User: The target is a translationally-controlled tumor protein-like protein from Tritrichomonadida.

Target sequence: MRLYECPFTNDELISDAYPHKLREDIGCLEFESRYVEKLADEEDPNSKYQVLDIVENFGLQEFEMKKAAFMGWVKSYMPKRKGQLEQNNPSIVADFMKDAKAFATYIATNWSNISVYMGKSGDPDSMLLFAEERDGKTYFLLLEKGADNFKC

Starting binder: QTIEEKAKEVEELLKLIGKIIGNEKDFKEFKEEEEELKEYLKEAKEDGVDEEEIKEVLELQIFFAKLEFKEYLKIAKERKKKQ

In silico complex, binder last:
Amino acid sequence: MRLYECPFTNDELISDAYPHKLREDIGCLEFESRYVEKLADEEDPNSKYQVLDIVENFGLQEFEMKKAAFMGWVKSYMPKRKGQLEQNNPSIVADFMKDAKAFATYIATNWSNISVYMGKSGDPDSMLLFAEERDGKTYFLLLEKGADNFKC
Amino acid sequence: QTIEEKAKEVEELLKLIGKIIGNEKDFKEFKEEEEELKEYLKEAKEDGVDEEEIKEVLELQIFFAKLEFKEYLKIAKERKKKQ
Repeated sequence: MRLYECPFTNDELISDAYPHKLREDIGCLEFESRYVEKLADEEDPNSKYQVLDIVENFGLQEFEMKKAAFMGWVKSYMPKRKGQLEQNNPSIVADFMKDAKAFATYIATNWSNISVYMGKSGDPDSMLLFAEERDGKTYFLLLEKGADNFKC
Repeated sequence: QTIEEKAKEVEELLKLIGKIIGNEKDFKEFKEEEEELKEYLKEAKEDGVDEEEIKEVLELQIFFAKLEFKEYLKIAKERKKKQ
């Protein structure tokens, strides 16, 4: 199993234990999520609510982000990650920049279908996940080279 | 800033980058990206894409072009120091 983390907060974001595919044209991994049912009160069957399995399992936090704030996140996060990669893994910097540009463009042009999530730290400047609503399903999009990953 | 002004800024940044690219592979990929941007602008206008969305795409192109330009300048400076 491969776990993906924010390289700056160490937030655990998502793993490849979920159905997923690589979208090479925009450098992101796409993970299919499913709603699961929970009870807010174990003794009250009317306390049922639905939660996305990925959100529950990784403690992800949805927050409202305006598109202008997303543009700001791109301008802050991408240079910070680029600088880190220049020191730690310089061979992928060019591919990261190509992927980051394509990914940011895709998110910006599909914004009406996007919800934004951050990890357990609740840091809006960390590596974010973007949930895309498509064909009645929710897909979590991760900029692959924007995150650290390891086998566990 | 208008779409035409943003597009011109992208073109000028790409021209600067093209002048300092030192290998044929990177230059070919750079020219392919330039052509893709021109085709995007043509198709977006034909499809009636919202003008603000086009400006946002160009803003991203400008941002990444500036970041790319800084990288090539940094490489040129490092070559100088090794002399």

All structures and outcomes here are computed predictions, untested by experiment.

In the binder's third helix, Glu56 forms a salt bridge with target Lys67, and Phe63 rests against target Lys75 and Pro79. Can E56K+F63D out-bind the starting baseline?

Model: No, it is predicted to fall far short, with no reliable bound structure. Lys56 probably repels target Lys67, while Asp63 puts charge where a nonpolar ring fitted. Either could be responsible.

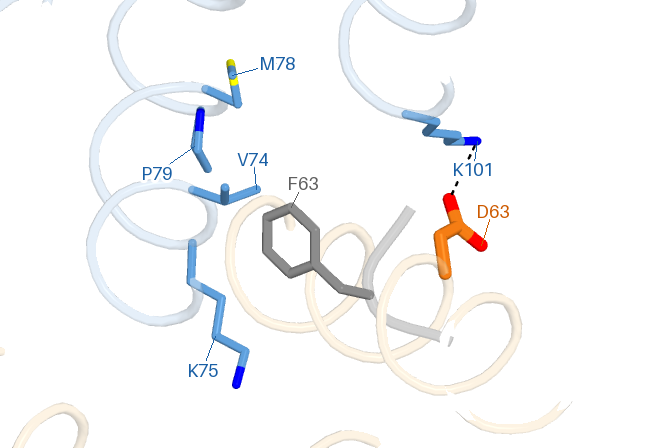
F63D near target Lys75 and Pro79, with the old side chain gray, the new one orange and target residues blue. The close-ups each come from a single predicted structure, whose polar contacts are dashed; the text follows the consensus of the predictions, so the two can differ.

User: Binder Glu59 touches target Met71 and pairs with Lys75, while binder Leu60 contacts target Met71, Ala104 and Thr105. How does E59N+L60G affect binding strength?

Model: Predicted strength drops sharply, and the binder finds no dependable placement. Glycine removes a hydrophobic side chain and may loosen the helix, plausibly costing more than the lost charge.

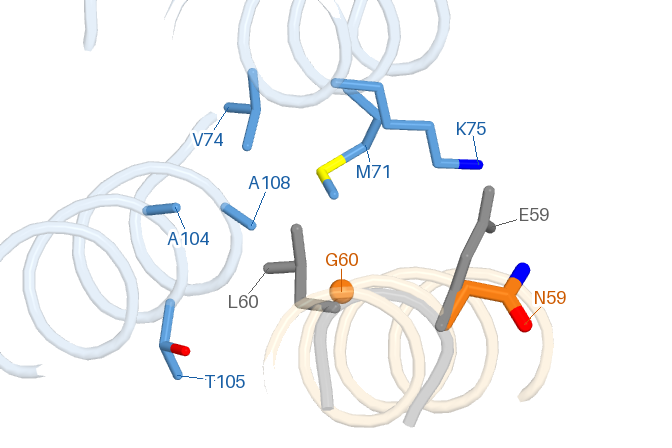
E59N+L60G near target Met71, Lys75 and Ala104.

User: Binder Phe64, next to Phe63, nestles among target Val74, Met78, Met97, Ala100 and Lys101. Does F63Y+F64G outperform the baseline?

Model: No, it underperforms in the predictions. Tyr63 hydrogen-bonds to the backbone of target Lys75 but leaves Pro79, and Gly64 only grazes Lys101. Vacating that largely hydrophobic pocket probably contributes.

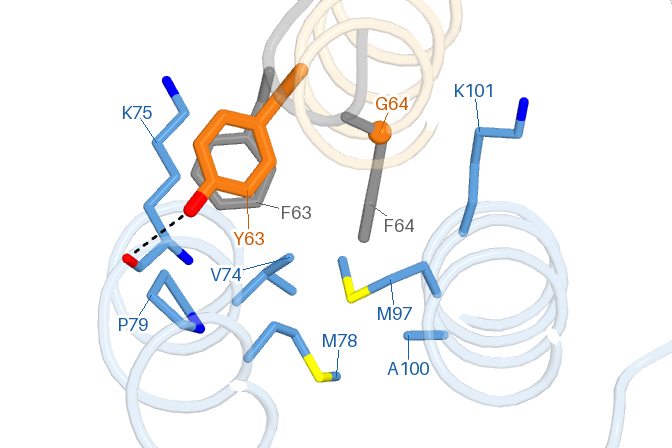
F63Y+F64G near target Val74, Lys75, Met78 and Lys101.

User: Binder Glu53 touches target Thr109, and binder Glu59 bridges to target Lys75. Would E53D+E59R help or hurt?

Model: It is predicted to hurt. Asp53 trades Thr109 for a salt bridge with target Lys67, while Arg59 makes no lasting contact. A positive charge may be unwelcome beside target Lys75.

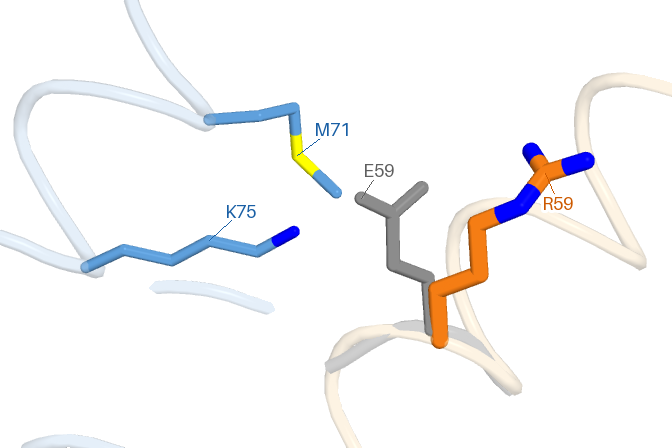
E59R near target Met71 and Lys75.

User: Binder Gln61 brushes target Lys101 and Thr105. Binder Glu71 pairs with target Lys82 but lies near the like-charged Glu86. Before I order Q61L+E71Y, does it hurt binding?

Model: No, it is predicted to help, and it becomes the baseline. Leu61 lies against target Lys101, and Tyr71 spreads over Lys82, Val93, Ala94 and Met97. Binder Glu68 also gains contact with target Met97 and a salt bridge to Lys101. More nonpolar burial and less repulsion likely help, though the substitutions' shares are unknown.

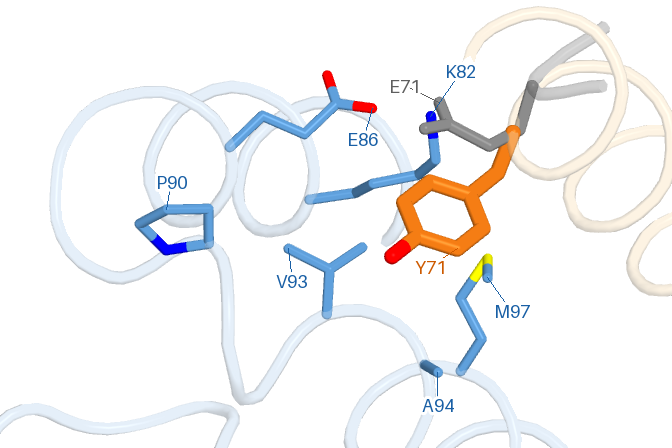
E71Y near target Lys82, Glu86, Val93 and Met97.

User: Binder Glu33, in the second helix, bridges to target Lys101, and binder Glu53 now only skims target Lys67 and Thr109. Can E33F+E53G beat the new baseline?

Model: No, its predicted binding is much weaker. Neither new residue holds a target contact, and binder Glu29 loses its salt bridge to target Lys98. The second helix seems to lose its electrostatic grip, and glycine may destabilize the third.

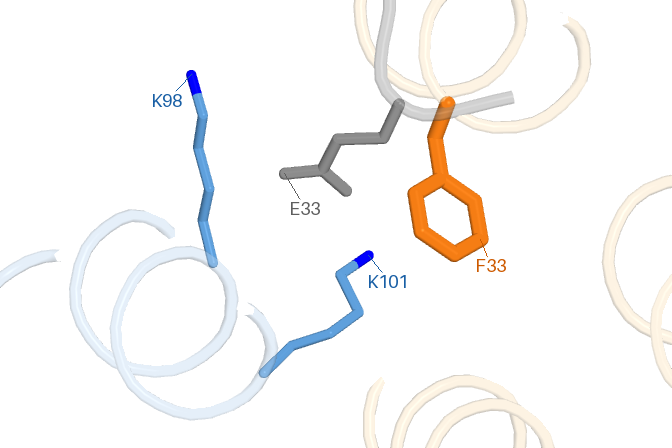
E33F near target Lys98 and Lys101.

User: Binder Phe63 covers target Val74, Lys75 and Pro79, and binder Leu67 meets target Pro79, Lys82 and Met97. What is the impact of F63M+L67F?

Model: Computed binding strength falls greatly. Phe67 adds target Met78, but Met63 keeps only Lys75. A flexible chain may cover this patch less well than a flat ring, although crowding by Phe67 is also possible.

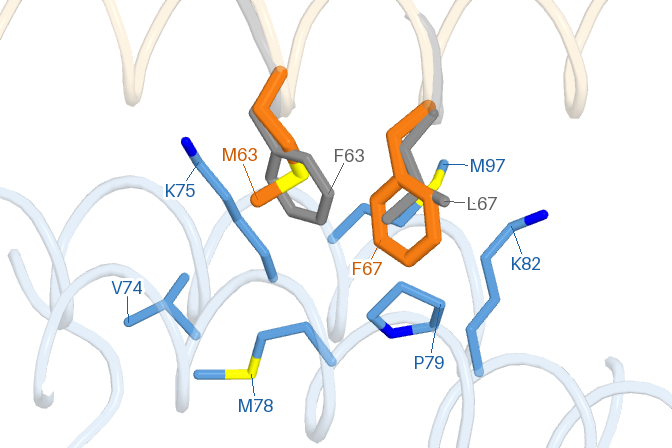
F63M+L67F near target Lys75, Met78 and Pro79.

User: Binder Glu56 pairs with target Lys67, and binder Lys74 scarcely reaches target Glu86. Does E56D+K74R outperform the baseline?

Model: Yes, it is predicted to, and both substitutions carry forward. Asp56 preserves the bridge to target Lys67, and Arg74 forms one with Glu86. Arginine's longer reach and broad charged tip offer a likely explanation, though neither change appears alone.

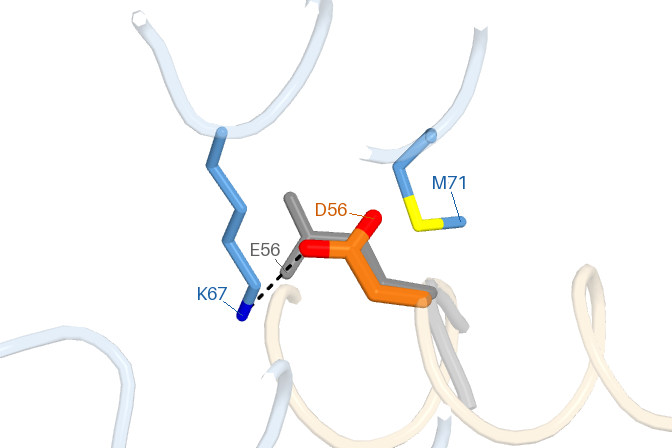
E56D near target Lys67 and Met71.

User: Binder Lys6, in the first helix, has no stable target contact, while binder Leu67 touches target Pro79, Lys82 and Met97. Would K6L+L67M help or hurt?

Model: Neither, really, by prediction, so the baseline stays. Leu6 remains off the interface, and Met67 keeps leucine's partners and adds target Met78, suggesting a workable hydrophobic replacement. Binder Glu59 loses its contacts without an evident net cost.

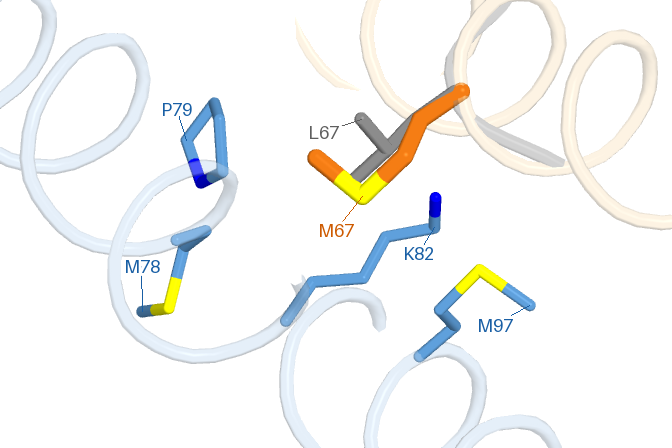
L67M near target Met78, Pro79, Lys82 and Met97.

User: In the baseline, binder Glu59 contacts target Met71 and Lys75, and Leu67 is unchanged. Before I order E59S+L67M, does it hurt binding?

Model: No, it is essentially neutral in the predictions. Ser59 hydrogen-bonds to target Lys75, and Met67 again adds Met78. The salt bridge from position 59 appears dispensable here.

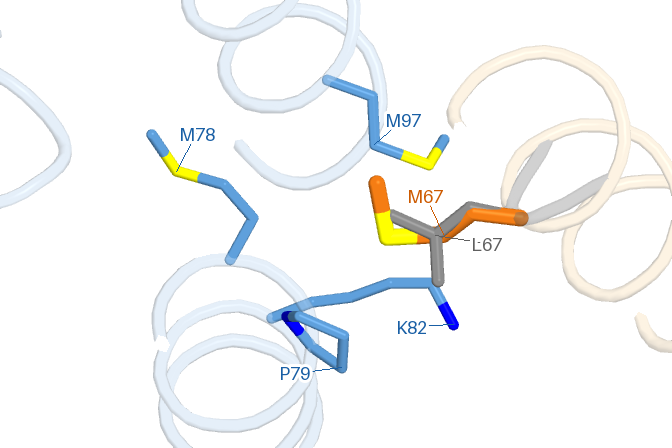
L67M near target Met78, Pro79, Lys82 and Met97.

User: Binder Leu60 sits among target Met71, Val74 and Ala104. Binder Glu68 touches target Met97 and bridges to Lys101. Can L60W+E68W out-bind the baseline?

Model: No, it is predicted to fall well short, and no trustworthy complex emerges. Tryptophan may be too bulky for leucine's niche, and Trp68 cannot supply the salt bridge.

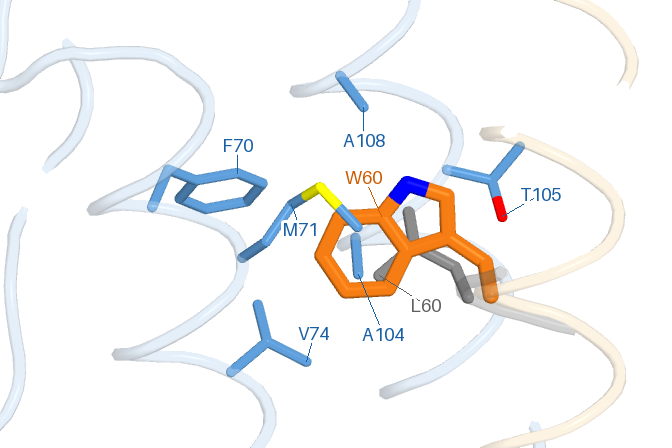
L60W near target Met71, Val74 and Ala104.

User: Return to binder Glu59, by target Met71 and Lys75, and binder Leu67, by target Pro79, Lys82 and Met97. What does E59T+L67M do to binding strength?

Model: Predicted strength is about unchanged. Thr59 touches only target Met71, while Met67 reaches Met78 as before. Alongside Met67, position 59 seems to tolerate small polar residues even without a bond to Lys75.

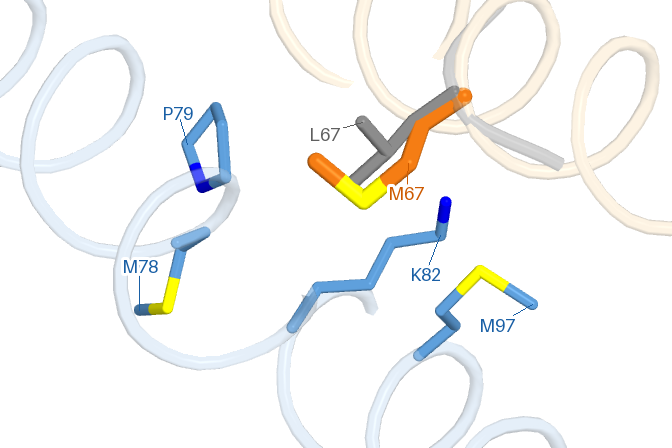
L67M near target Met78, Pro79, Lys82 and Met97.

User: Binder Glu29 bridges to target Lys98, and binder Phe64 contacts target Val74, Met78, Ala100, Lys101 and Ala104. Does E29Q+F64H outperform the baseline?

Model: No, they are predicted to perform alike. Gln29 still touches target Lys98 without the salt bridge, and His64 retains only Ala100 and Lys101. These losses don't explain the tie, though histidine may fill enough of the space that glycine leaves empty.

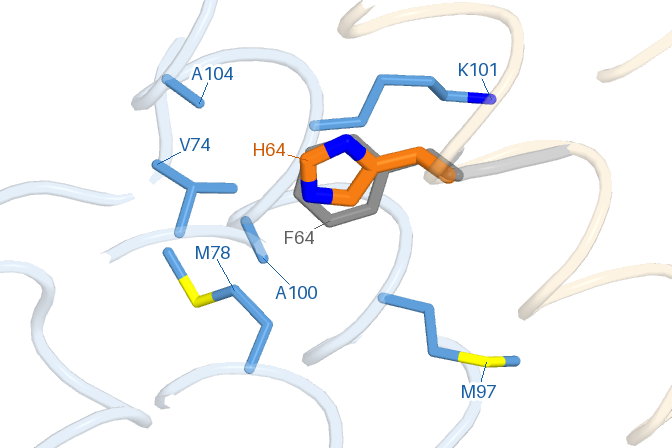
F64H near target Val74, Met78, Ala100 and Lys101.

User: Binder Phe63 and Leu67 flank target Pro79, with Leu67 also reaching target Lys82 and Met97. Would F63M+L67A help or hurt?

Model: It is predicted to hurt badly. Met63 contacts target Val74 and Lys75, Ala67 hardly reaches Lys82 and Met97, and neither holds Pro79. Both F63M mutants fare poorly, which casts suspicion on losing the ring, but each also alters position 67.

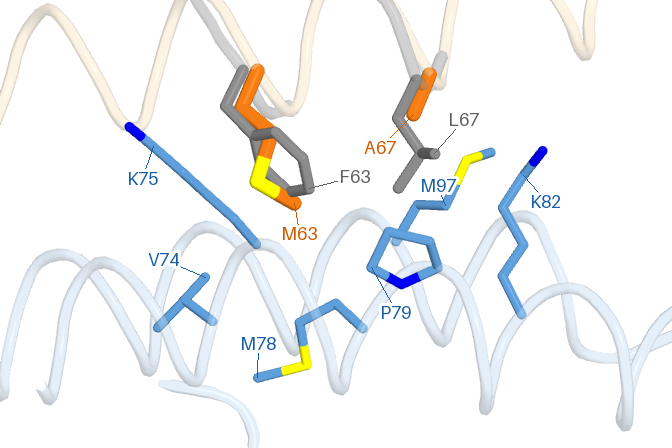
F63M+L67A near target Lys75, Pro79, Lys82 and Met97.

User: Binder Glu33 pairs with target Lys101, and binder Leu60 lies against target Met71, Val74 and Ala104. Before I order E33M+L60K, does it hurt binding?

Model: Yes, predicted binding suffers severely, with no convincing bound arrangement. Lysine would bury a charge among nonpolar residues, and methionine gives up a salt bridge. Both plausibly contribute.

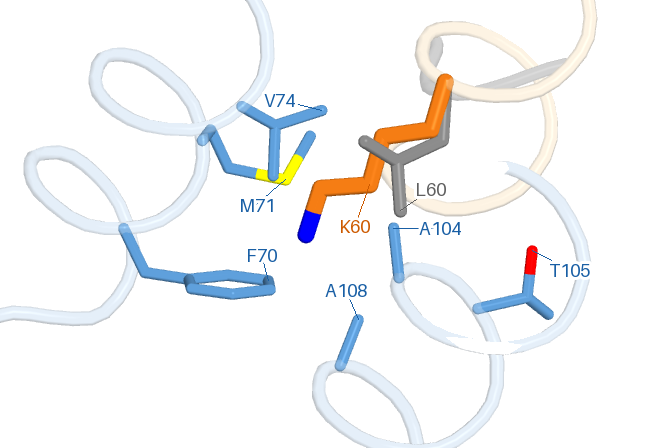
L60K, overlaid on the baseline's pose, near target Met71, Val74 and Ala104.

User: Binder Leu60 and Phe63 both touch target Val74, with Leu60 also on Met71 and Ala104, and Phe63 on Lys75 and Pro79. Can L60F+F63Y out-bind the baseline?

Model: No, it falls far short in the predictions. Phe60 adds target Phe70 and Ala108, and Tyr63 hydrogen-bonds to the Lys75 backbone, yet binder Tyr63 and Leu67 both lose target Pro79. The larger side chains may shift the helix, so extra contacts need not mean a better fit.

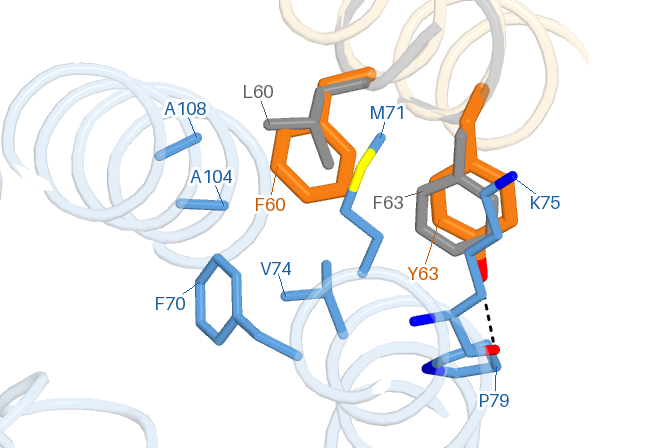
L60F+F63Y near target Phe70, Lys75, Pro79 and Ala108.

User: Which design is best overall, and what does this target want?

Model: The best carries E56D+Q61L+E71Y+K74R. It has a confidently modelled interface and is predicted to bind far better than the start.

Final binder: QTIEEKAKEVEELLKLIGKIIGNEKDFKEFKEEEEELKEYLKEAKEDGVDEEEIKDVLELLIFFAKLEFKYYLRIAKERKKKQ

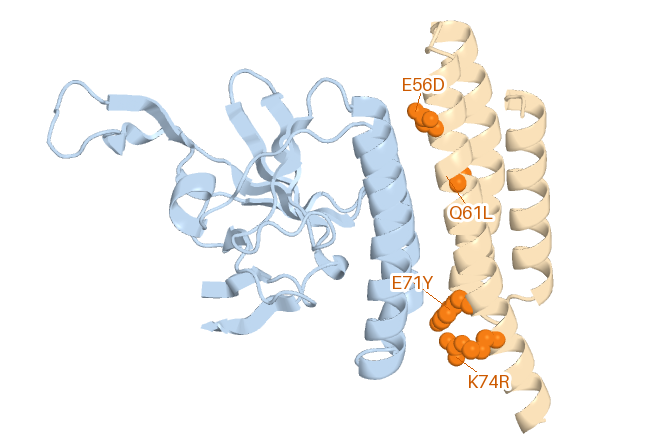
The final complex, with the target pale blue, the binder pale orange and side chains that differ from the start as orange spheres.

The predictions favor a hydrophobic stripe along the binder's third helix, laid against the target's helices. Leu60 fits among target Met71, Val74 and Ala104, and Phe63 covers Val74, Lys75 and Pro79. Every mutant altering either fares worse, though always with a second substitution. Position 64 appears to suit a ring, phenylalanine or histidine, and position 67 leucine or methionine. Leu61 and Tyr71 together extend the stripe against target Lys101 and the Val93 and Met97 patch.

Around it, the predictions favor complementary charges: binder Asp56 for target Lys67, Glu33 and Glu68 for Lys101, and Arg74 for Glu86. The charges at binder positions 29 and 59 look more negotiable.

They argue against glycine in the binding helix, positive residues facing target lysines, charge at binder positions 60 or 63, and bulky rings at position 60.